# Designing a minibinder for a Zhouia DUF306 protein

The target is a DUF306 domain-containing protein from Zhouia.

Target sequence: MKNQIFICTLILFTAVSCKSSKNSISKDIDKLEGATWELVYLTGPRISFEGLFPKERPTLIFNLEENSIGGSTSCNAYSSKITIEGNKISINDPIATMRFCEGGGEQAFTKLFSKIESYKVMNETLSFYMDDIELMRFKKQ

Starting minibinder: NRTAEAIVRAPLKPGVKLDPDEEVKFINQDYELRAKNVRQEGDTLVAKVIAEDLPEDATLPVNIFWWVNGKERGKRLEVPFKAQ

The predicted pose of the binder on its target:
């Protein structure tokens, strides 16, 4: 009789610990939604950022319920599926509208999507990385 | 047409081997960079890097891209170039 009561009490203590893990994962990811992120830096060729995007800059909006991002490439509307785990992110090749765009900035922007491996969010800045290299930096509009 | 030069030493993760058939790229946004004698010495990537049209000593940010097991890797270093 005493041993069975002790076992039942021990099982109840293990069920309480399952609630605490959700809060630590959500802190940085909660900073991603609700903003339009405007590109301010792109790694690539020697062409200046202003040469790549002379009129409009690319934008990025998260939709985490749909596991996606979207926005403007500076010329076309785009969307991409994403996977986020902790500070890791993968971004699928985008689906985009097909307007002709001069300057090469759209291609320079979208070709980096498959290289992105992680993100950091600090204040008003979102950065995407491949290994140790910042590939893109956005500011909050 | 003055150039500046640097010896770049980029740390690699222990035990990695650079893919032998892939080019290592050195990129700065303001200057064209050329690389000579690119090699792996133990856990270090070593190269002589030449910045075109840089007439004065300068420390430049350099993004370095290499390949390991078919996957692109890289590091950003602040590189002190010496004018020639």
């Amino acid at each position: 009789m005493k041993n069975q009561i002790f076992i039942c009490t021990l099982i109840l203590f293990t069920a309480v610990s399952c609630k605490s893990s959700k809060n630590s994962i959500s802190k940085d990811i909660d900073k991603l939604e609700g903003a339009t992120w405007e590109l301010v830096y792109l790694t690539g060729p020697r062409i200046s950022f202003e040469g790549l995007f002379p009129k409009e800059r690319p934008t990025l909006i998260f939709n985490l319920e749909e596991n996606s991002i979207g926005g403007s490439t500076s010329c076309n509307a785009y969307s991409s599926k994403i996977t986020i785990e902790g500070n890791k992110i993968s971004i699928n090749d985008p689906i985009a509208t097909m307007r002709f765009c001069e300057g090469g900035g759209e291609q320079a922007f979208t070709k980096l999507f498959s290289k992105i491996e992680s993100y950091k969010v600090m204040n008003e800045t979102l950065s995407f990385y491949m290994d140790d290299i910042e590939l893109m930096r956005f500011k909050k509009q | 047409n003055r150039t500046a030069e640097a010896i770049v030493r980029a740390p690699l993760k222990p035990g990695v081997k650079l893919d032998p058939d892939e080019e290592v790229k050195f990129i700065n946004q303001d200057y064209e960079l050329r690389a000579k004698n690119v090699r792996q010495e133990g856990d270090t990537l070593v190269a002589k890097v030449i910045a075109e049209d840089l007439p004065e000593d300068a420390t430049l940010p350099v993004n370095i891209f290499w390949w390991v097991n078919g996957k692109e890797r890289g590091k950003r270093l602040e590189v002190p170039f010496k004018a020639q």

All structures and binding effects described here come from computation, not experiment.

## Round 1

The binder mutations Q29->D, E32->Q, N63->D and E72->N together make the modelled interface deteriorate sharply, leaving no reliable pose. In the starting design, Q29 hydrogen-bonds to the backbone of target L42, and N63 to target T43. E72 forms a salt bridge with target K115, while E32 only grazes target R46. Disturbing several polar contacts at once is a plausible cause, though no single mutation can be blamed. The starting design remains the baseline.

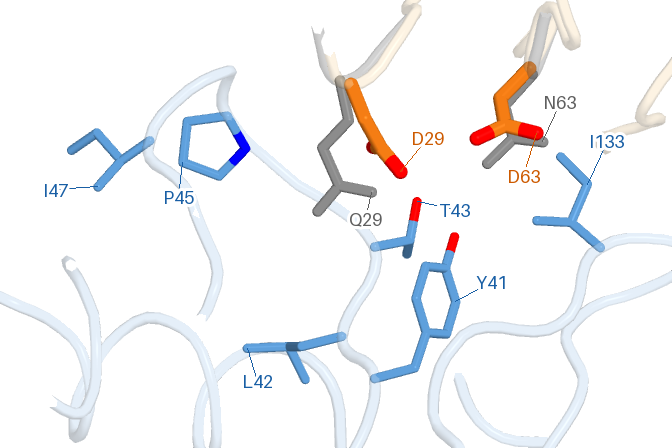
Q29->D and N63->D, overlaid on the earlier pose near target L42, T43 and I133, with old side chains gray, new ones orange and target residues blue. Throughout, dashed lines are the polar contacts of just the one model drawn; the discussion ignores those that don't recur across predictions.

## Round 2

E32->F leaves predicted binding essentially unchanged. Like the glutamate, the phenylalanine merely brushes target R46, suggesting that this loop position has no need of a negative charge. Binder Q29 gains packing against target Y41 without evident benefit, and the mutation is not kept.

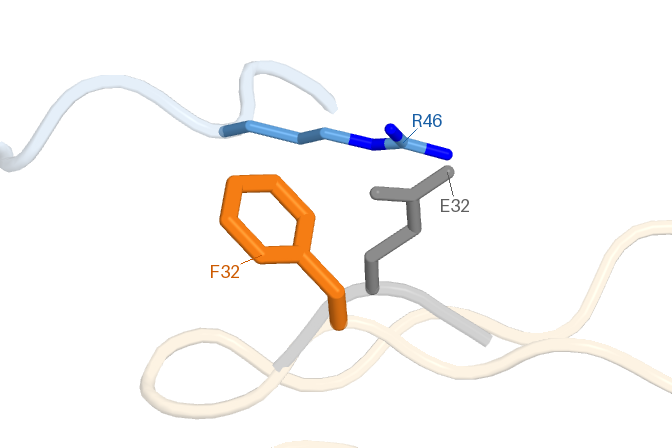
E32->F beside target R46.

## Round 3

K75->R underperforms in silico. The lysine, on binder strand 7, forms a salt bridge with target D132, whereas arginine makes only glancing contact with D132 and I133. Binder R73 also loses its packing on target D131, although binder R76 gains a backbone hydrogen bond to D132. The charge is conserved, so the larger guanidinium group probably fits less well. K75 stays.

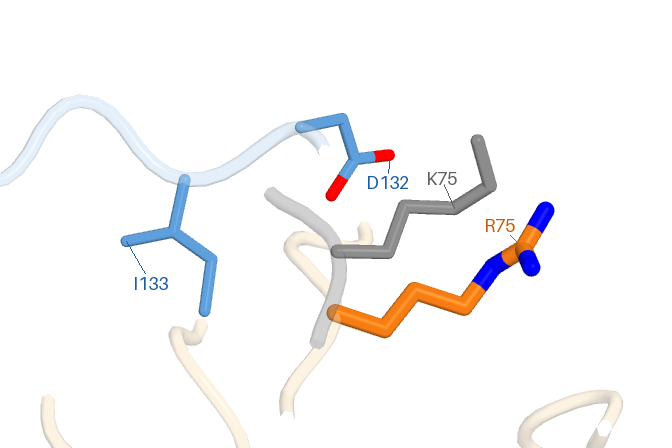
K75->R near target D132 and I133.

## Round 4

With R76->F, the modelled interface improves. The arginine only skims target Y41, D132 and I133. The phenylalanine makes a backbone hydrogen bond to D132, and binder Q29 now packs against Y41. Both contacts have appeared before without a gain, so they are an incomplete explanation; the ring may also help the strand settle against the target. This variant becomes the baseline.

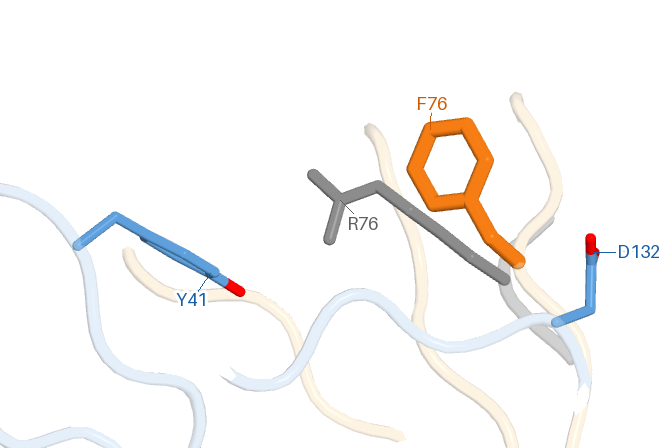
R76->F with target Y41 and D132.

## Round 5

G74->L is predicted to weaken binding severely, and no dependable pose emerges. The glycine lies in strand 7 and hydrogen-bonds through its backbone to target D131. Having no side chain probably lets it approach closely, and leucine would crowd that approach. The baseline keeps G74.

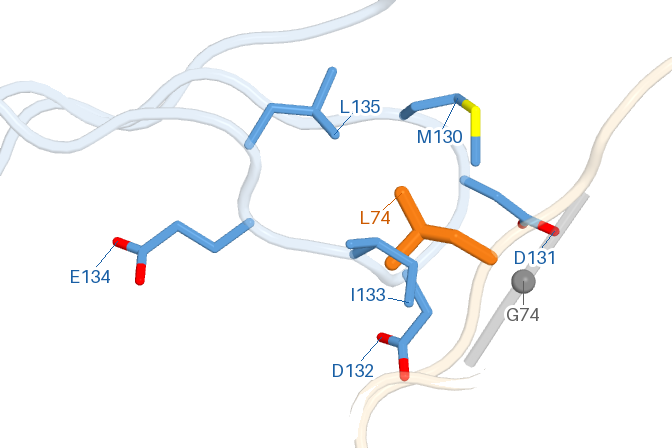
G74->L, overlaid on the earlier pose beside target M130 through L135.

## Round 6

The combination D30->M, N63->E, E72->R and K75->A underperforms badly in silico and cannot be placed with confidence. D30 has little contact with the target, but the other changes affect the hydrogen bond from N63 to target T43 and the salt bridges from E72 to target K115 and K75 to target D132. Arginine at 72 would also face a like charge in K115. These effects cannot be separated, and the set is dropped.

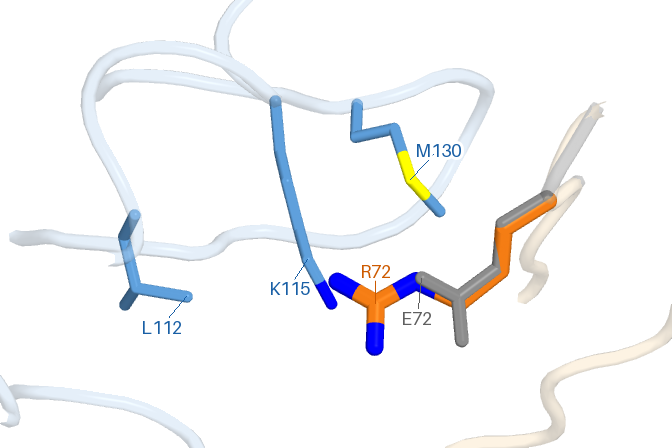
E72->R, overlaid on the earlier pose near target L112, K115 and M130.

## Round 7

After F65->K, the modelled interface deteriorates drastically, with no credible pose. F65, on binder strand 6, packs against target M130 and I133. Lysine would bring a charge to this hydrophobic patch, where shedding its water is likely to be costly. F65 stays.

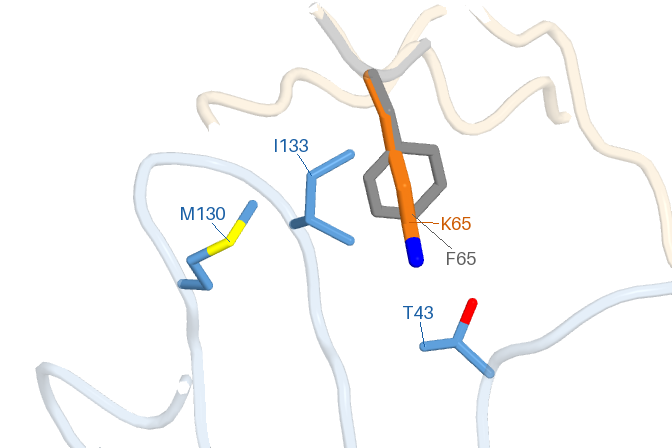
F65->K, overlaid on the earlier pose near target T43, M130 and I133.

## Round 8

R2->N, I27->E, E32->F and A58->G are together predicted to strengthen binding. Positions 2 and 58 have no persistent target contact before or after. Position 27 goes from grazing target G44 to grazing both T43 and G44. F32 now packs against target R46, a pairing that suits an aromatic ring and a flat, positive guanidinium group. However, E32->F alone was neutral on an earlier baseline, so the credit belongs to the set. All four mutations enter the baseline.

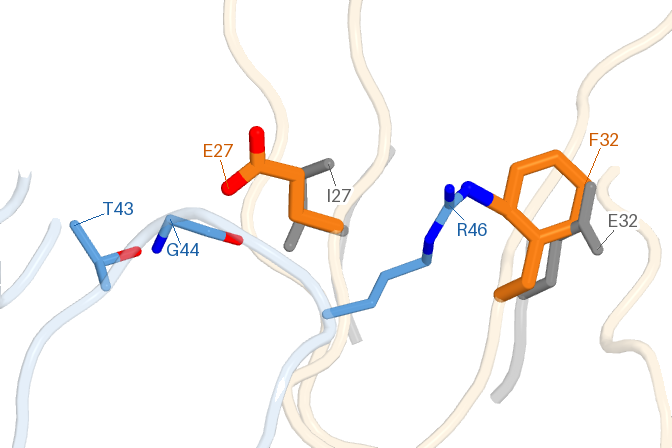
I27->E and E32->F near target T43, G44 and R46.

## Round 9

W66->Y outperforms the baseline in silico. The tryptophan, on strand 6, has no lasting target contact, and the tyrosine only just reaches target D131. The clearer changes are nearby: binder R73 gains a salt bridge with D131, while binder K75 loses its salt bridge and packing with target D132. The smaller ring may let neighbouring strand 7 sit differently, making this a favorable trade. Y66 is carried forward.

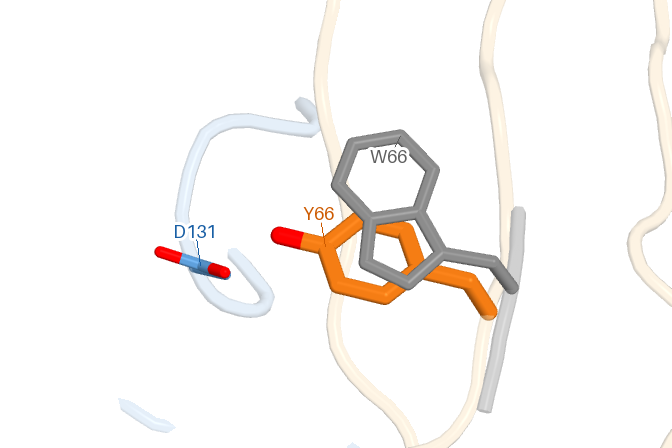
W66->Y near target D131.

## Round 10

Q29->L is predicted to weaken binding. The glutamine packs against target Y41, hydrogen-bonds to the backbone of target L42, and shares a backbone hydrogen bond with target R46. Leucine retains only the packing. It has no amide to offer L42, and losing that anchor may shift the binder loop away from R46. Q29 stays.

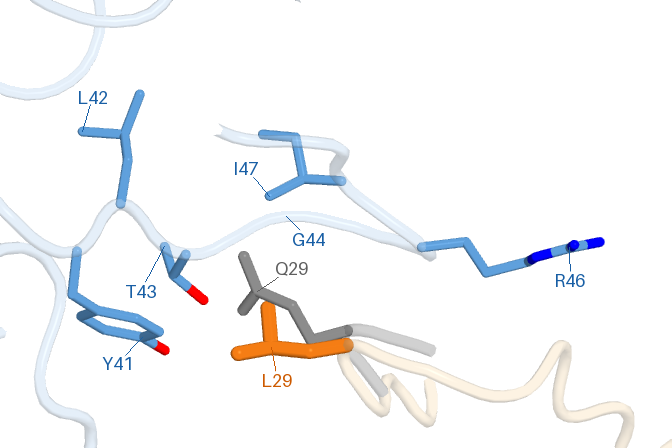
Q29->L beside target Y41, L42, R46 and I47.

## Round 11

With F65->I, the modelled interface is about as good as before. Phenylalanine packs on target M130 and I133, whereas isoleucine only brushes I133. Binder Q29 gains packing on target I47, which may compensate. Set beside the lysine result, this suggests that hydrophobic character matters more at 65 than an aromatic ring. The baseline retains F65.

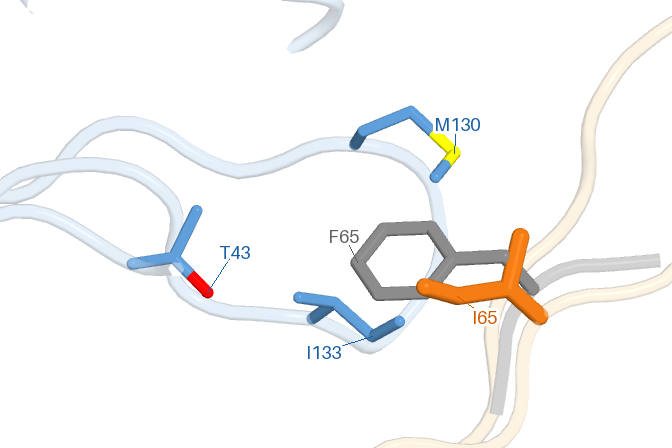
F65->I near target T43, M130 and I133.

## Round 12

N63->L, I64->V, R73->H and F76->L together underperform by a wide margin in silico, giving no trustworthy pose. Leucine cannot reproduce the hydrogen bond from N63 to target T43. Histidine, shorter and mostly neutral, is a poor substitute for R73 in its salt bridges with target E117 and D131. F76, which by now packs on target D132, also loses its ring, while I64 had only slight contact with target I133. Individual contributions are unresolved, and none of these mutations is kept.

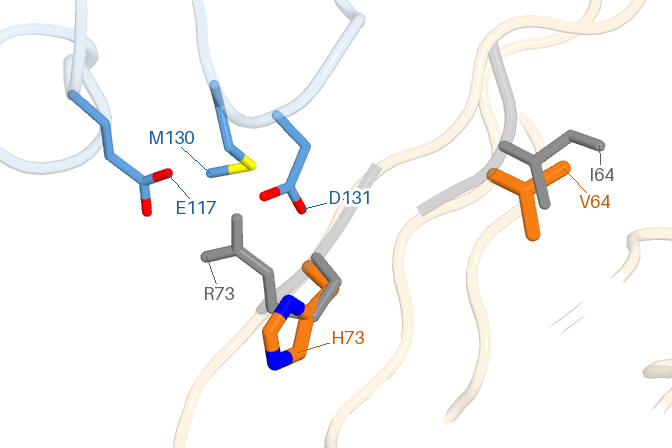
R73->H and I64->V near target E117, M130 and D131.

## Round 13

The modelled interface deteriorates with N28->V. The asparagine shares a backbone hydrogen bond with target R46, and valine is left only grazing that residue. A side chain can influence a backbone contact: asparagine tolerates loop conformations that beta-branched valine disfavors, which may explain the loss. N28 stays.

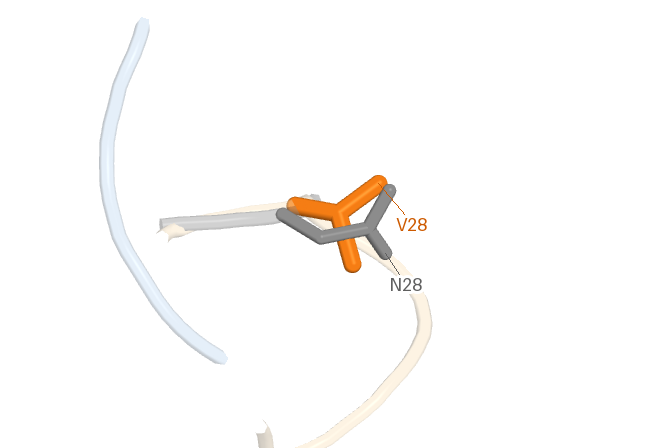
N28->V, with no target residue close enough to be drawn.

## Round 14

F76->E underperforms in silico. The backbone hydrogen bond to target D132 survives, but the packing against that residue disappears, and a negative charge now sits beside the aspartate. Since phenylalanine also does better than arginine here, a bulky uncharged side chain seems the best fit. F76 is retained.

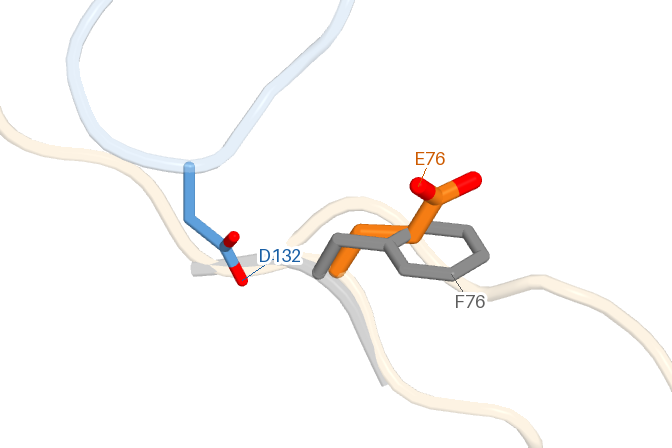
F76->E beside target D132.

## Round 15

Together, E27->L, F32->E, D53->G and K75->H are predicted to weaken binding greatly. Position 27 loses its packing on target P45, position 32 its packing on target R46, and position 53 its faint contact with R46. H75 gains a hydrogen bond to target D132, but backbone hydrogen bonds from binder N28 to R46 and from binder G74 to D132 vanish. Both sides of the interface appear to loosen, though the responsible mutation is unclear. The baseline stands.

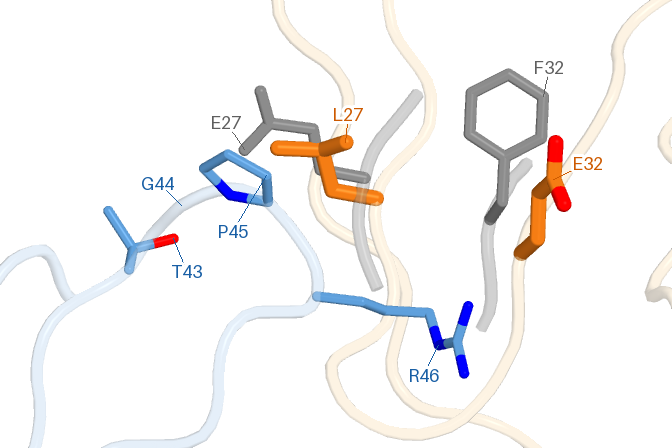
E27->L and F32->E near target T43, G44, P45 and R46.

## Round 16

F32->L performs on a par with the baseline in silico. Leucine packs against target R46 as phenylalanine does, so the contact apparently needs no aromatic ring. With no clear gain, F32 stays.

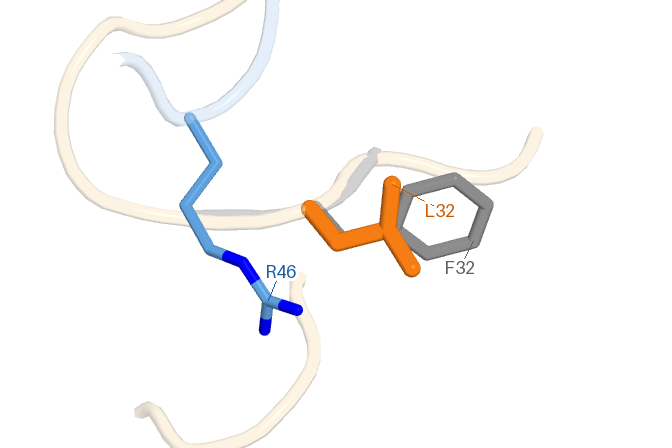
F32->L beside target R46.

## Round 17

Under N63->S, F65->S, K71->Y and F76->M, the modelled interface deteriorates severely and no convincing pose remains. The serines shorten the side chains that reach target T43, M130 and I133, and methionine replaces the ring against target D132. K71 had only a marginal contact with target E117. Stripping the hydrophobic patch of its cover is a reasonable but untested explanation. The set is discarded.

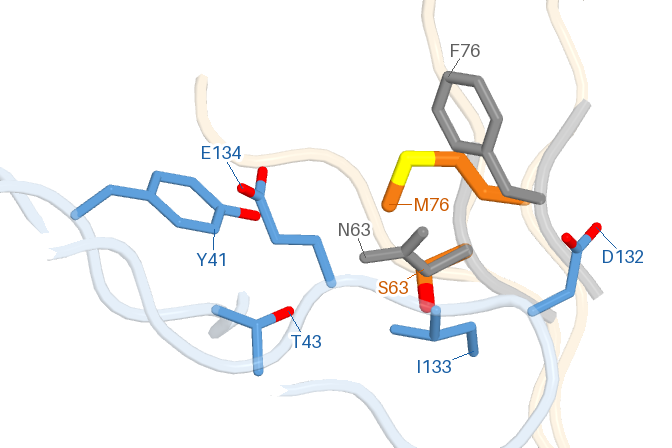
F76->M and N63->S, overlaid on the earlier pose near target Y41, T43, D132 and I133.

## Round 18

N63->I underperforms heavily in silico. Isoleucine still packs on target I133 but cannot hydrogen-bond to target T43. Binder Q29 also loses its packing on target Y41, and binder G74 and F76 lose backbone hydrogen bonds to target D132. The asparagine therefore seems to help position the whole binder. Every earlier combination that replaced it also fared badly, which fits this reading. N63 stays.

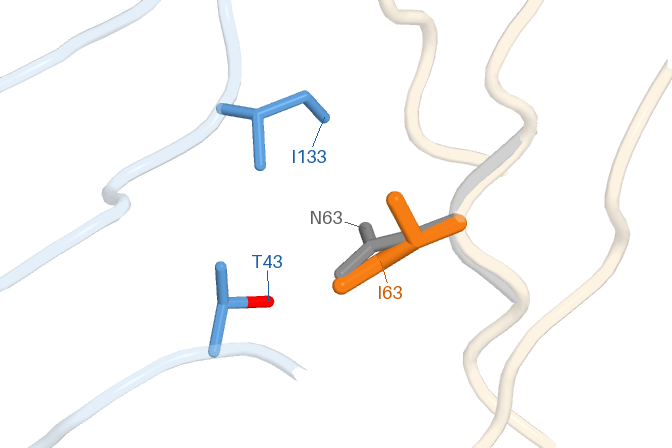
N63->I near target T43 and I133, with the old binder overlaid on the new pose.

## The final design

The best design is the baseline from round 9, carrying R2->N, I27->E, E32->F, A58->G, W66->Y and R76->F. It far outperforms the starting design in silico, and its interface is predicted with confidence.

Final sequence: NNTAEAIVRAPLKPGVKLDPDEEVKFENQDYFLRAKNVRQEGDTLVAKVIAEDLPEDGTLPVNIFYWVNGKERGKFLEVPFKAQ

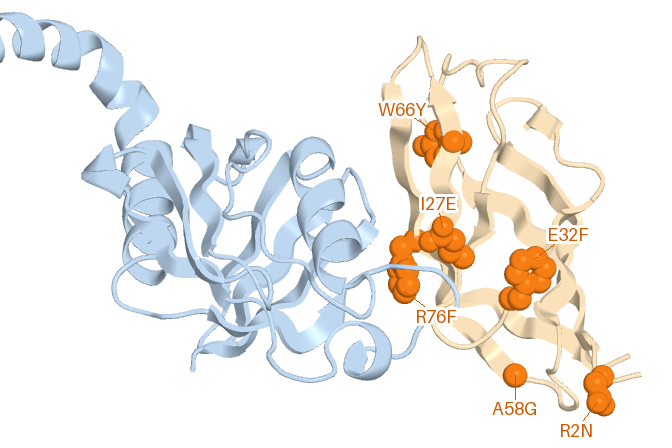
The final complex, with the target pale blue, the binder pale orange and side chains that differ from the start as orange spheres.

## What this target wants from a binder

Along target Y41 to R46, the predictions favor a binder loop held by hydrogen bonds, with asparagine at 28 and glutamine at 29. Phenylalanine or leucine at binder position 32 can pack on target R46. In the middle, they favor asparagine at 63, bridging target T43 and I133, and a hydrophobic residue at 65 facing target M130 and I133.

Along target D131 and D132, they favor a close backbone approach, with glycine at binder position 74, phenylalanine at 76, and tyrosine over tryptophan at neighbouring 66. Binder E72 complements target K115, and binder R73 complements target E117 and D131, although neither was mutated alone.

The predictions argue against aliphatic replacements for binder N28, Q29 and N63, bulk at 74, lysine at 65, and arginine or glutamate at 76. Arginine at 75 also fared worse than lysine while that residue was paired with target D132.